# Fitting a minibinder to a nucleotide pyrophosphohydrolase

The target is a nucleotide pyrophosphohydrolase from a Candidatus Bathyarchaeota archaeon. Its site is mostly helical, with aromatic and aliphatic side chains alongside an acidic stretch.

Target sequence: MSTLNEAKDKVIELAKRFGWGISREHVATKIFYAIIELGEAGDAWKHRDDKGWLKQELNIVTEEELTEHVAEELIDTIFYCLNGLYCLDPDLDVDKAFDRKWRINLERGRAYVDDREGSMPASHVE

Starting minibinder, 74 residues: SRLRRRIKYLLAAIDIFGVDPDAVRTAVRDVLRDFGKEKNGNVVDVEDLDEFLKDMSIEELKEVAKELLKEVKR

Structure prediction before any mutation:
């Protein structure tokens, strides 16, 4: 099982090989490219029932091809996010950051469930 | 075409989000490089593209992308 730190290290190894930016000044570029890749994933999925569009724009014919394409765009997004995290802070322990967010989100989900059982409005986030 | 879609997403991202000019310049450079490969089969020198774009504002960079969109095949 690979960790997020291991995935980040692979992404940075690739960036070093091809001379892609990995310093703090490149944070905005990685965020911008992640947004673009998400747009590509969303556009493909939005057209999931439009066979003509999928064939013409993406050369996608089968559901398996569509699934693979969307997954690849989401993986590209993850690549840019991991690179962006390194650009932001090369010493960041990504697994620890993920676990912290996981625990926060777990507590948020519990509060949401409790509010619904108590008939409280779900008008606040967190 | 893939390049045409890339330019459209680039332009959309600029309009929706406040973006760093250096990120926009990099994205436009990469699109110009890819266009040169498609049209002429030539690898365009990244440093020449960086020099061409280096002092452009976001609005000037948008115009480059819009003009390029007119040249890219559907």

The binder's first helix runs from target Glu57, past Asp43, Glu40 and Glu37, to Ile36, Ile35 and Phe32. A loop and the second helix cover target Ala28, Thr29, Phe32 and Tyr33.

All structures and outcomes here come from computational prediction rather than measurement. Each design is built on, and compared with, the parent sequence, meaning the best so far.

## The aromatic patch and its surroundings

Q: True or false: would A27T outperform the parent sequence in binding?

A: False, it is predicted to underperform. Binder Ala27, on the second helix, rests against target Phe32 and Tyr33. With threonine the binder has no reliable placement, so we can only infer that a hydroxyl is unwelcome beside these rings.

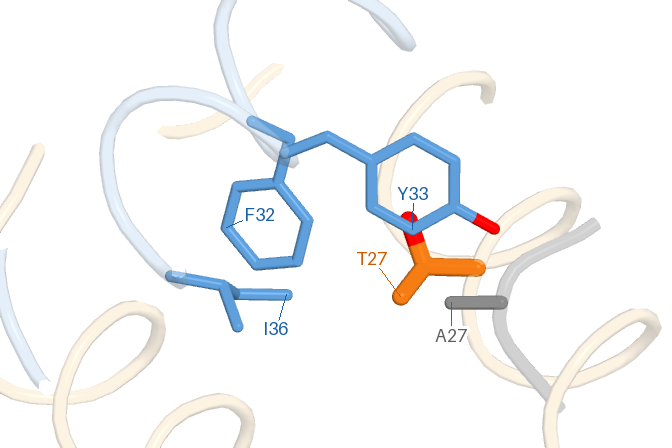
A27T beside target Phe32, Tyr33 and Ile36, with the old side chain gray, the new one orange and target residues blue. Each close-up shows one of several predicted models, with close polar atoms joined by dashes; the text goes by what most predictions agree on, which may be fewer bonds.

Q: Should Y9R, L10R, A13K and D30A go into affinity maturation together?

A: No; they are expected to undermine binding. In the parent sequence, Leu10 and Ala13 touch target Phe32, while binder Tyr9 and Asp30 hydrogen-bond to target Asp43 and Tyr33, respectively. The new complex is uncertain. Burying charges against phenylalanine may be costly, but no single replacement can be blamed.

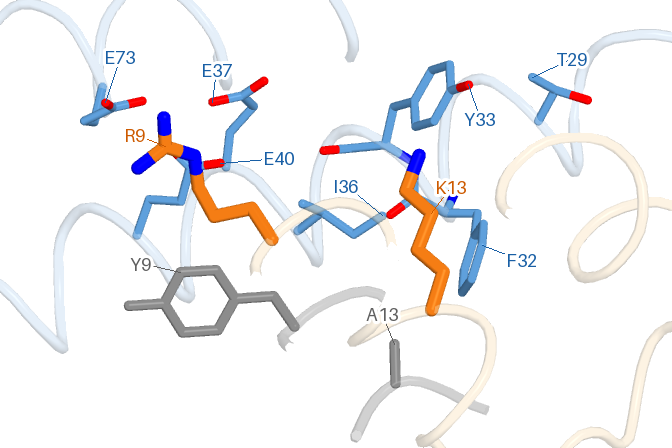
Y9R and A13K, overlaid on the parent's pose, near target Phe32, Ile36 and Glu40.

Q: Is I14W an improvement or a regression in binding?

A: A predicted regression. Binder Ile14, on the first helix, only grazes target Phe32. Tryptophan leaves the binding arrangement unresolved, perhaps because its large ring crowds the interface or the binder's own fold.

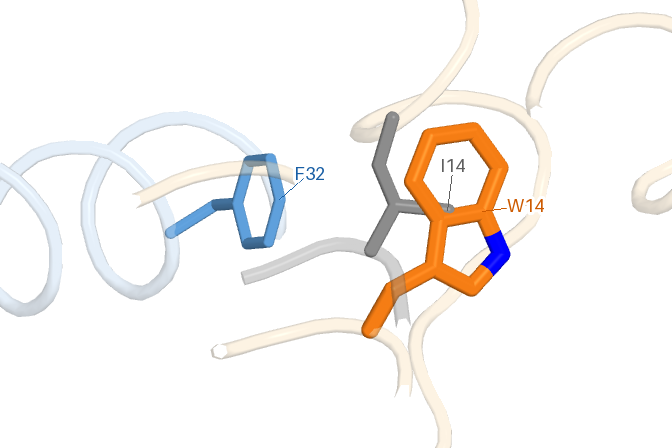
I14W next to target Phe32.

Q: Does combining A13Q, F17W, A23L and A27D compromise binding?

A: Yes, modelled binding is compromised. Binder Ala13, Ala23 and Ala27 surround target Phe32, and binder Phe17 meets target Ile35. Every replacement adds bulk, and aspartate adds charge. Crowding is plausible, though there is no dependable structure to confirm it.

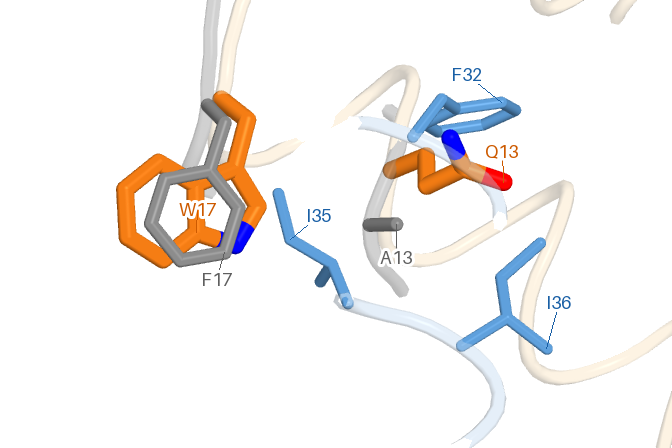
F17W and A13Q, superimposed on the parent's pose, with target Phe32, Ile35 and Ile36.

## The acidic stretch

Q: True or false: would R6N bind better than the parent sequence?

A: False, it is computed to bind worse. Binder Arg6 lies along target Ile36 and forms salt bridges with target Glu37 and Glu40. No clear complex emerges with asparagine, which is neutral and probably too short to do the same work.

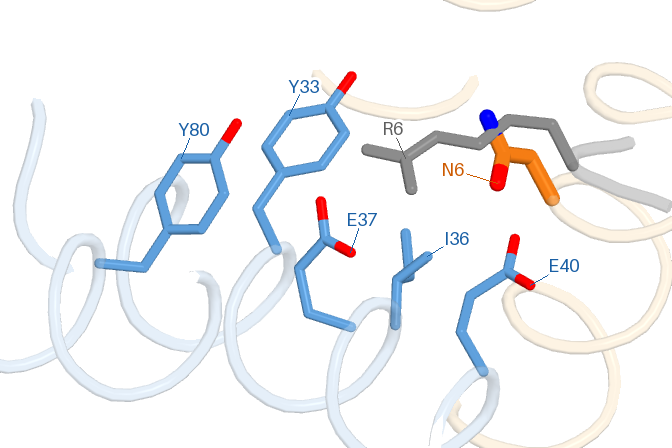
R6N near target Ile36, Glu37 and Glu40.

Q: Does R5M belong in affinity maturation?

A: It is optional; predicted binding is about the same. Binder Arg5 forms a salt bridge with target Glu57 and hydrogen-bonds to its backbone. Methionine leans on target Trp53 instead, while binder Arg4 picks up a bridge to target Glu57 and binder Ile14 settles against target Phe32. These gains may offset the loss. The parent sequence keeps Arg5.

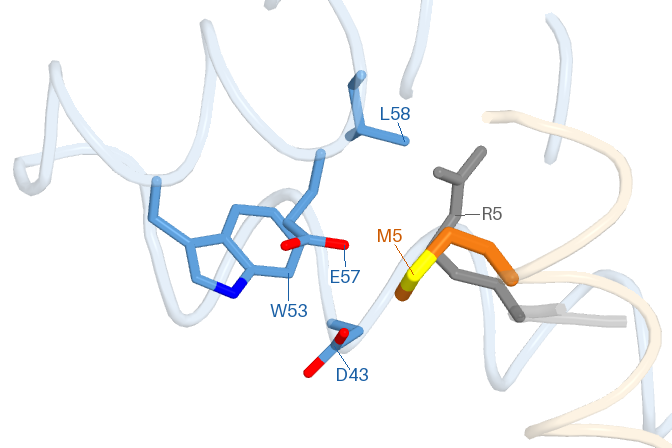
R5M among target Asp43, Trp53, Glu57 and Leu58.

## The face of the second helix

Q: Is A27L a step forward or back for binding?

A: A step back, by prediction. Leucine keeps the nonpolar character of binder Ala27 but projects much farther. The binder no longer docks convincingly, suggesting limited room against target Phe32 and Tyr33.

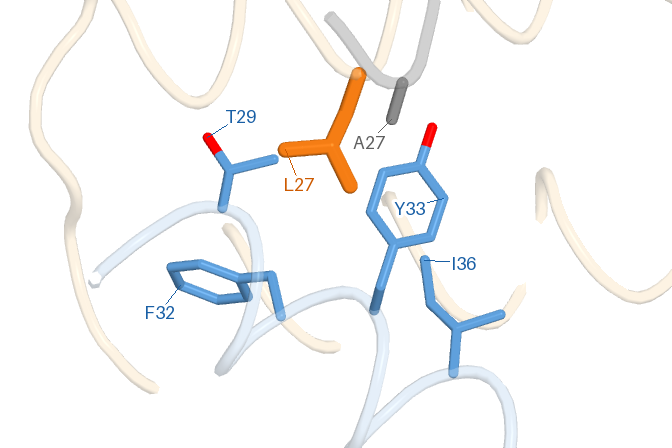
A27L facing target Thr29, Phe32, Tyr33 and Ile36.

Q: Does A27V compromise binding?

A: No, computed binding is intact. Valine keeps alanine's contacts with target Phe32 and Tyr33. Farther away, binder Ser1 gains a backbone hydrogen bond to target Glu57, and binder Arg5 reaches target Glu40 and Trp53. Valine resembles threonine in shape, which points to polarity as threonine's problem. With no net gain, the parent sequence retains Ala27.

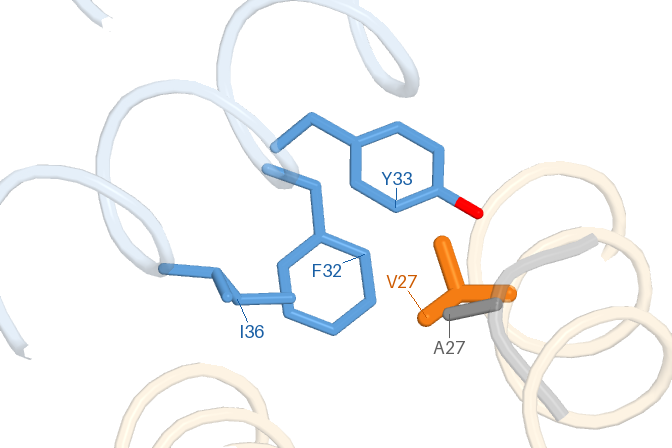
A27V beside target Phe32, Tyr33 and Ile36.

Q: True or false: would A23L beat the parent sequence?

A: False, weaker binding is expected. Binder Ala23 nestles among target Ala28, Thr29 and Phe32. Leucine may be too large for that space, although the resulting complex is too uncertain to show a clash.

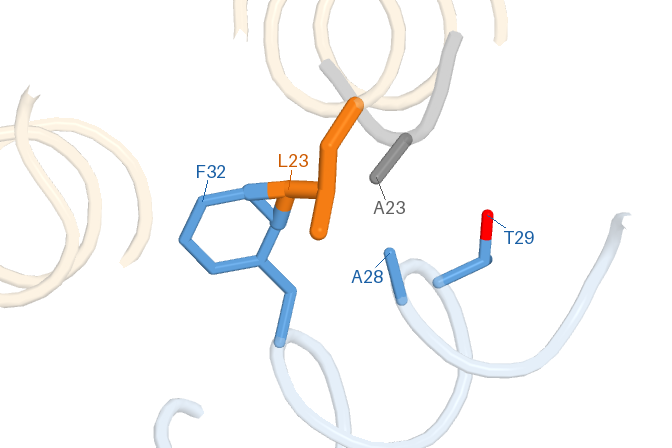
A23L with target Ala28, Thr29 and Phe32.

## Across both helices

Q: Should R6I, F17M, A27R and D30A advance together?

A: No; they reduce predicted binding and leave the binder's position in doubt. The design removes the charge that ties binder Arg6 to target Glu37 and Glu40, the binder Phe17 ring at target Ile35, and the binder Asp30 group that bonds to target Tyr33. It also replaces small Ala27 with arginine. Any of these could contribute.

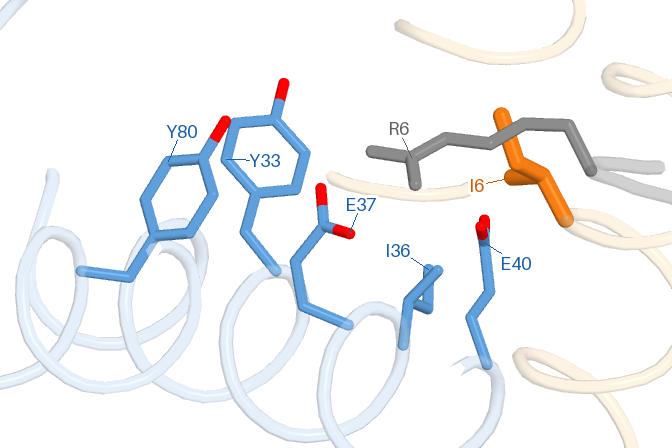
R6I near target Ile36, Glu37 and Glu40.

Q: In terms of binding, is Y9I an improvement or a regression?

A: A predicted improvement, and it enters the parent sequence. Binder Tyr9 lies over target Gly39, Glu40 and Asp43, hydrogen-bonding to the last. Isoleucine gives up that bond, keeps the packing and adds target Ile36.

Binder Arg5 now forms a salt bridge with target Asp43 and releases the backbone of target Glu57. Binder Arg2 engages target Leu58, while binder Val19 slips off target Phe32. A compact hydrophobic side chain may fit this surface better while freeing the aspartate for a charged partner.

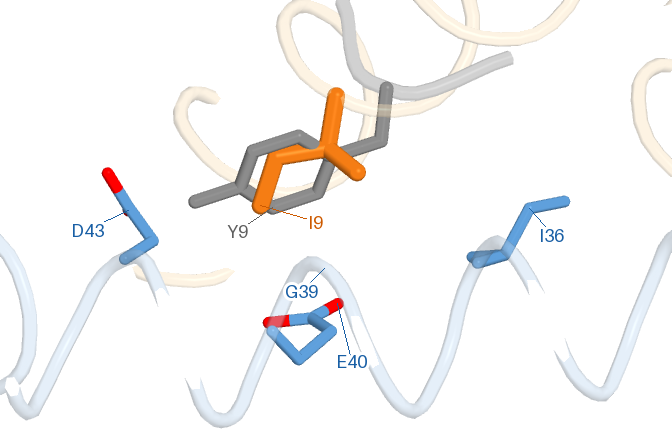
Y9I against target Ile36, Gly39, Glu40 and Asp43.

Q: Do R2L, T26I, A27K and D30A together compromise binding?

A: Yes, predicted binding falls sharply, and no trustworthy arrangement remains. In the parent sequence, Arg2 hydrogen-bonds to the backbone at target Glu57 and Leu58, and binder Thr26, Ala27 and Asp30 all meet target Tyr33. Disturbing both ends of the interface at once may explain the size of the loss.

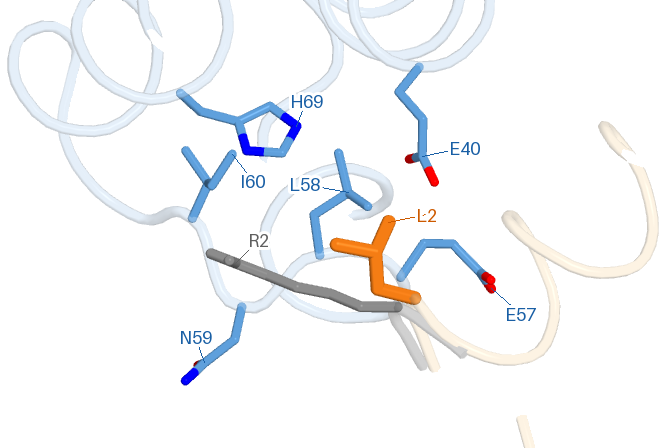
R2L, laid onto the parent's pose, near target Glu57, Leu58 and His69.

## Around target Thr29 and Phe32

Q: True or false: would A23S outperform the parent sequence?

A: False, the two are predicted to tie. Serine keeps binder Ala23's contacts with target Thr29 and Phe32 and adds hydrogen bonds to that threonine's side chain and backbone. It loses target Ala28, however, and binder Thr26 parts from target Thr29. The new bonds may only repay these losses and the cost of shedding water. The parent sequence is unchanged.

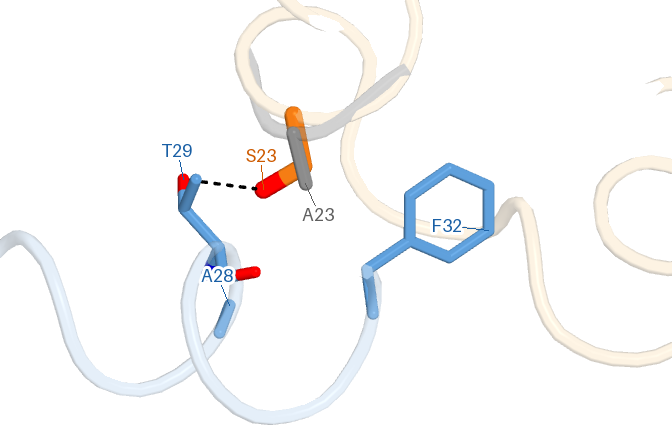
A23S beside target Ala28, Thr29 and Phe32.

Q: Should A13V, V19F, A23S and A27G go into affinity maturation as a set?

A: Yes; they boost modelled binding, and all are carried forward. Binder Val13 extends alanine's contact with target Phe32 to Ile35 and Ile36. In the binder's loop, where Val19 has no steady partner, Phe19 reaches target Ile31, Phe32 and Ile35. Binder Ser23 again bonds to target Thr29, while binder Gly27 merely brushes the rings that alanine rests on.

Elsewhere, binder Ser1 and Ile14 gain contacts, and binder Arg6, Phe17 and Asp20 lose some. Fuller coverage of the hydrophobic patch is a likely explanation, but the credit belongs to the set.

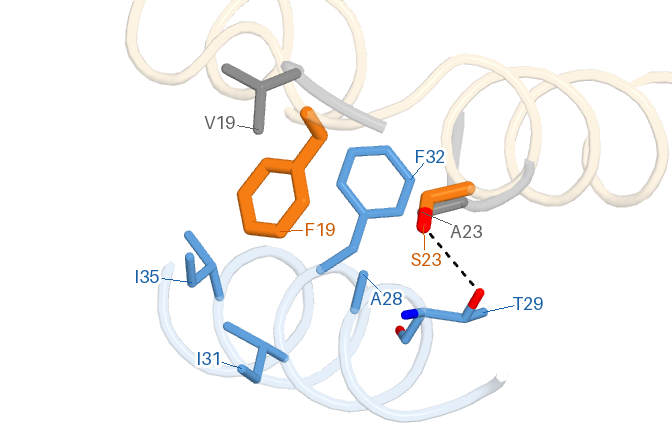
A23S and V19F with target Thr29, Ile31, Phe32 and Ile35.

Q: Is L10M a gain or a loss for binding?

A: A computed gain, so it joins the parent sequence. Binder Leu10 touches target Phe32, whereas methionine spans target Phe32 and Ile36, perhaps because its unbranched chain follows the surface more easily. Target Ile36 also regains binder Arg6 while losing binder Val13, and binder Arg2 reaches target His69.

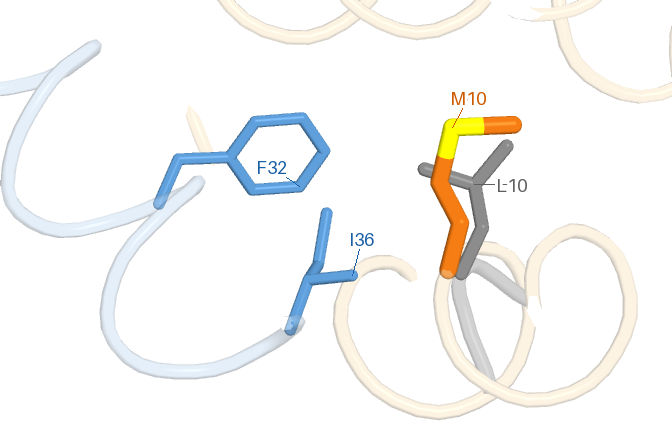
L10M against target Phe32 and Ile36.

Q: Does the combination I9E, M10N, F19I and G27N compromise binding?

A: Yes, severely, according to the prediction, and the complex becomes ill-defined. Glutamate replaces binder Ile9 beside target Glu40 and Asp43, inviting repulsion. Around target Phe32, binder Met10 and Gly27 become polar asparagines and binder Phe19 loses its ring. Each is a plausible liability, but their effects cannot be separated.

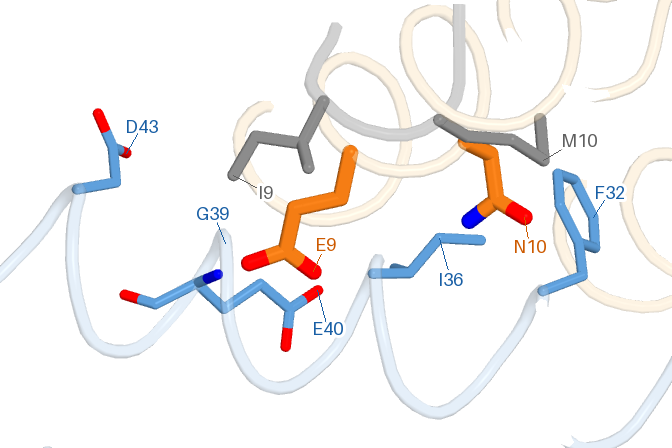
I9E and M10N, placed on the parent's pose, near target Phe32, Ile36, Glu40 and Asp43.

## The binder's amino terminus

Q: True or false: would R4Y bind better than the parent sequence?

A: False, they are expected to perform on par, and the binder keeps Arg4. Its salt bridge with target Glu57 gives way to a glancing tyrosine contact. Binder Arg2 also loses its backbone bond to that glutamate, and binder Arg74 leaves target Gln56. The contacts do not explain why these losses cost so little.

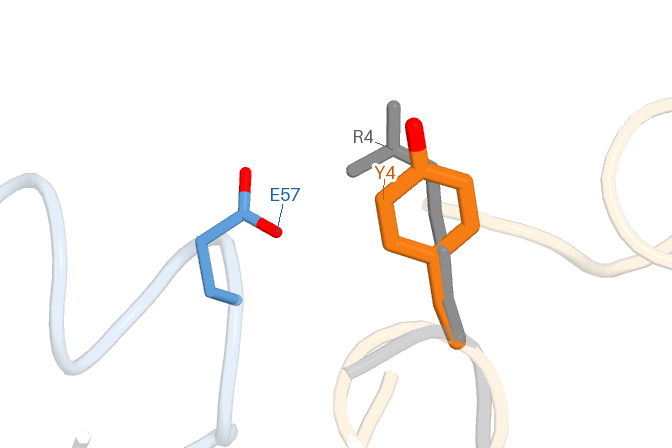
R4Y next to target Glu57.

Q: Should R5E go into affinity maturation?

A: No; it is predicted to weaken binding. Binder Arg5 pairs with target Asp43 and lies against target Trp53, Glu57 and Leu58. Glutamate still touches the tryptophan but brings a negative charge close to the aspartate. Since neutral methionine is tolerated in the starting sequence, repulsion may matter more than the missing salt bridge.

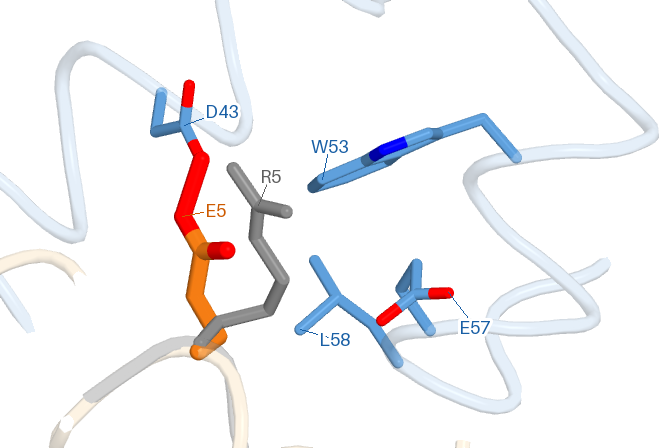
R5E among target Asp43, Trp53, Glu57 and Leu58.

## The whole interface

The best design carries Y9I, L10M, A13V, V19F, A23S and A27G. Its interface is confidently modelled, and its predicted binding is far better than that of the start.

Final sequence: SRLRRRIKIMLAVIDIFGFDPDSVRTGVRDVLRDFGKEKNGNVVDVEDLDEFLKDMSIEELKEVAKELLKEVKR

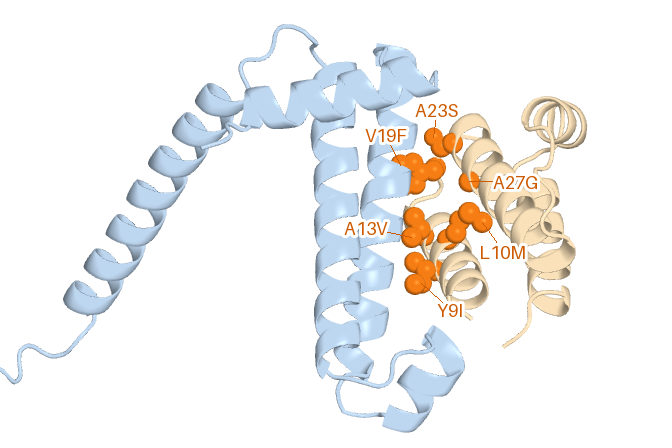
The final complex, with the target pale blue, the binder pale orange and side chains that differ from the start as orange spheres.

What does this target want from a binder? The predictions favor a continuous nonpolar surface over target Ile31, Phe32, Ile35 and Ile36. The binder supplies it with compact Ile9, flexible Met10, branched Val13 and Ile14, and aromatic Phe17 and Phe19. On the binder's second helix, the predictions favor small side chains: alanine or serine at 23, and alanine, valine or, within its set of replacements, glycine at 27. Nearby, binder Thr26 and Asp30 hold target Tyr33, though neither is tested alone.

Along the acidic stretch, the predictions favor binder Arg6 opposite target Glu37 and Glu40. Binder Arg2 engages the target backbone and binder Arg5 pairs with target Asp43, although binder positions 4 and 5 each tolerate a neutral replacement. The binder changes to avoid, as modelled, are leucine at 23 or 27, threonine at 27, tryptophan at 14, loss of Arg6, negative charge facing target Asp43, and clusters of new polar or charged groups around target Phe32.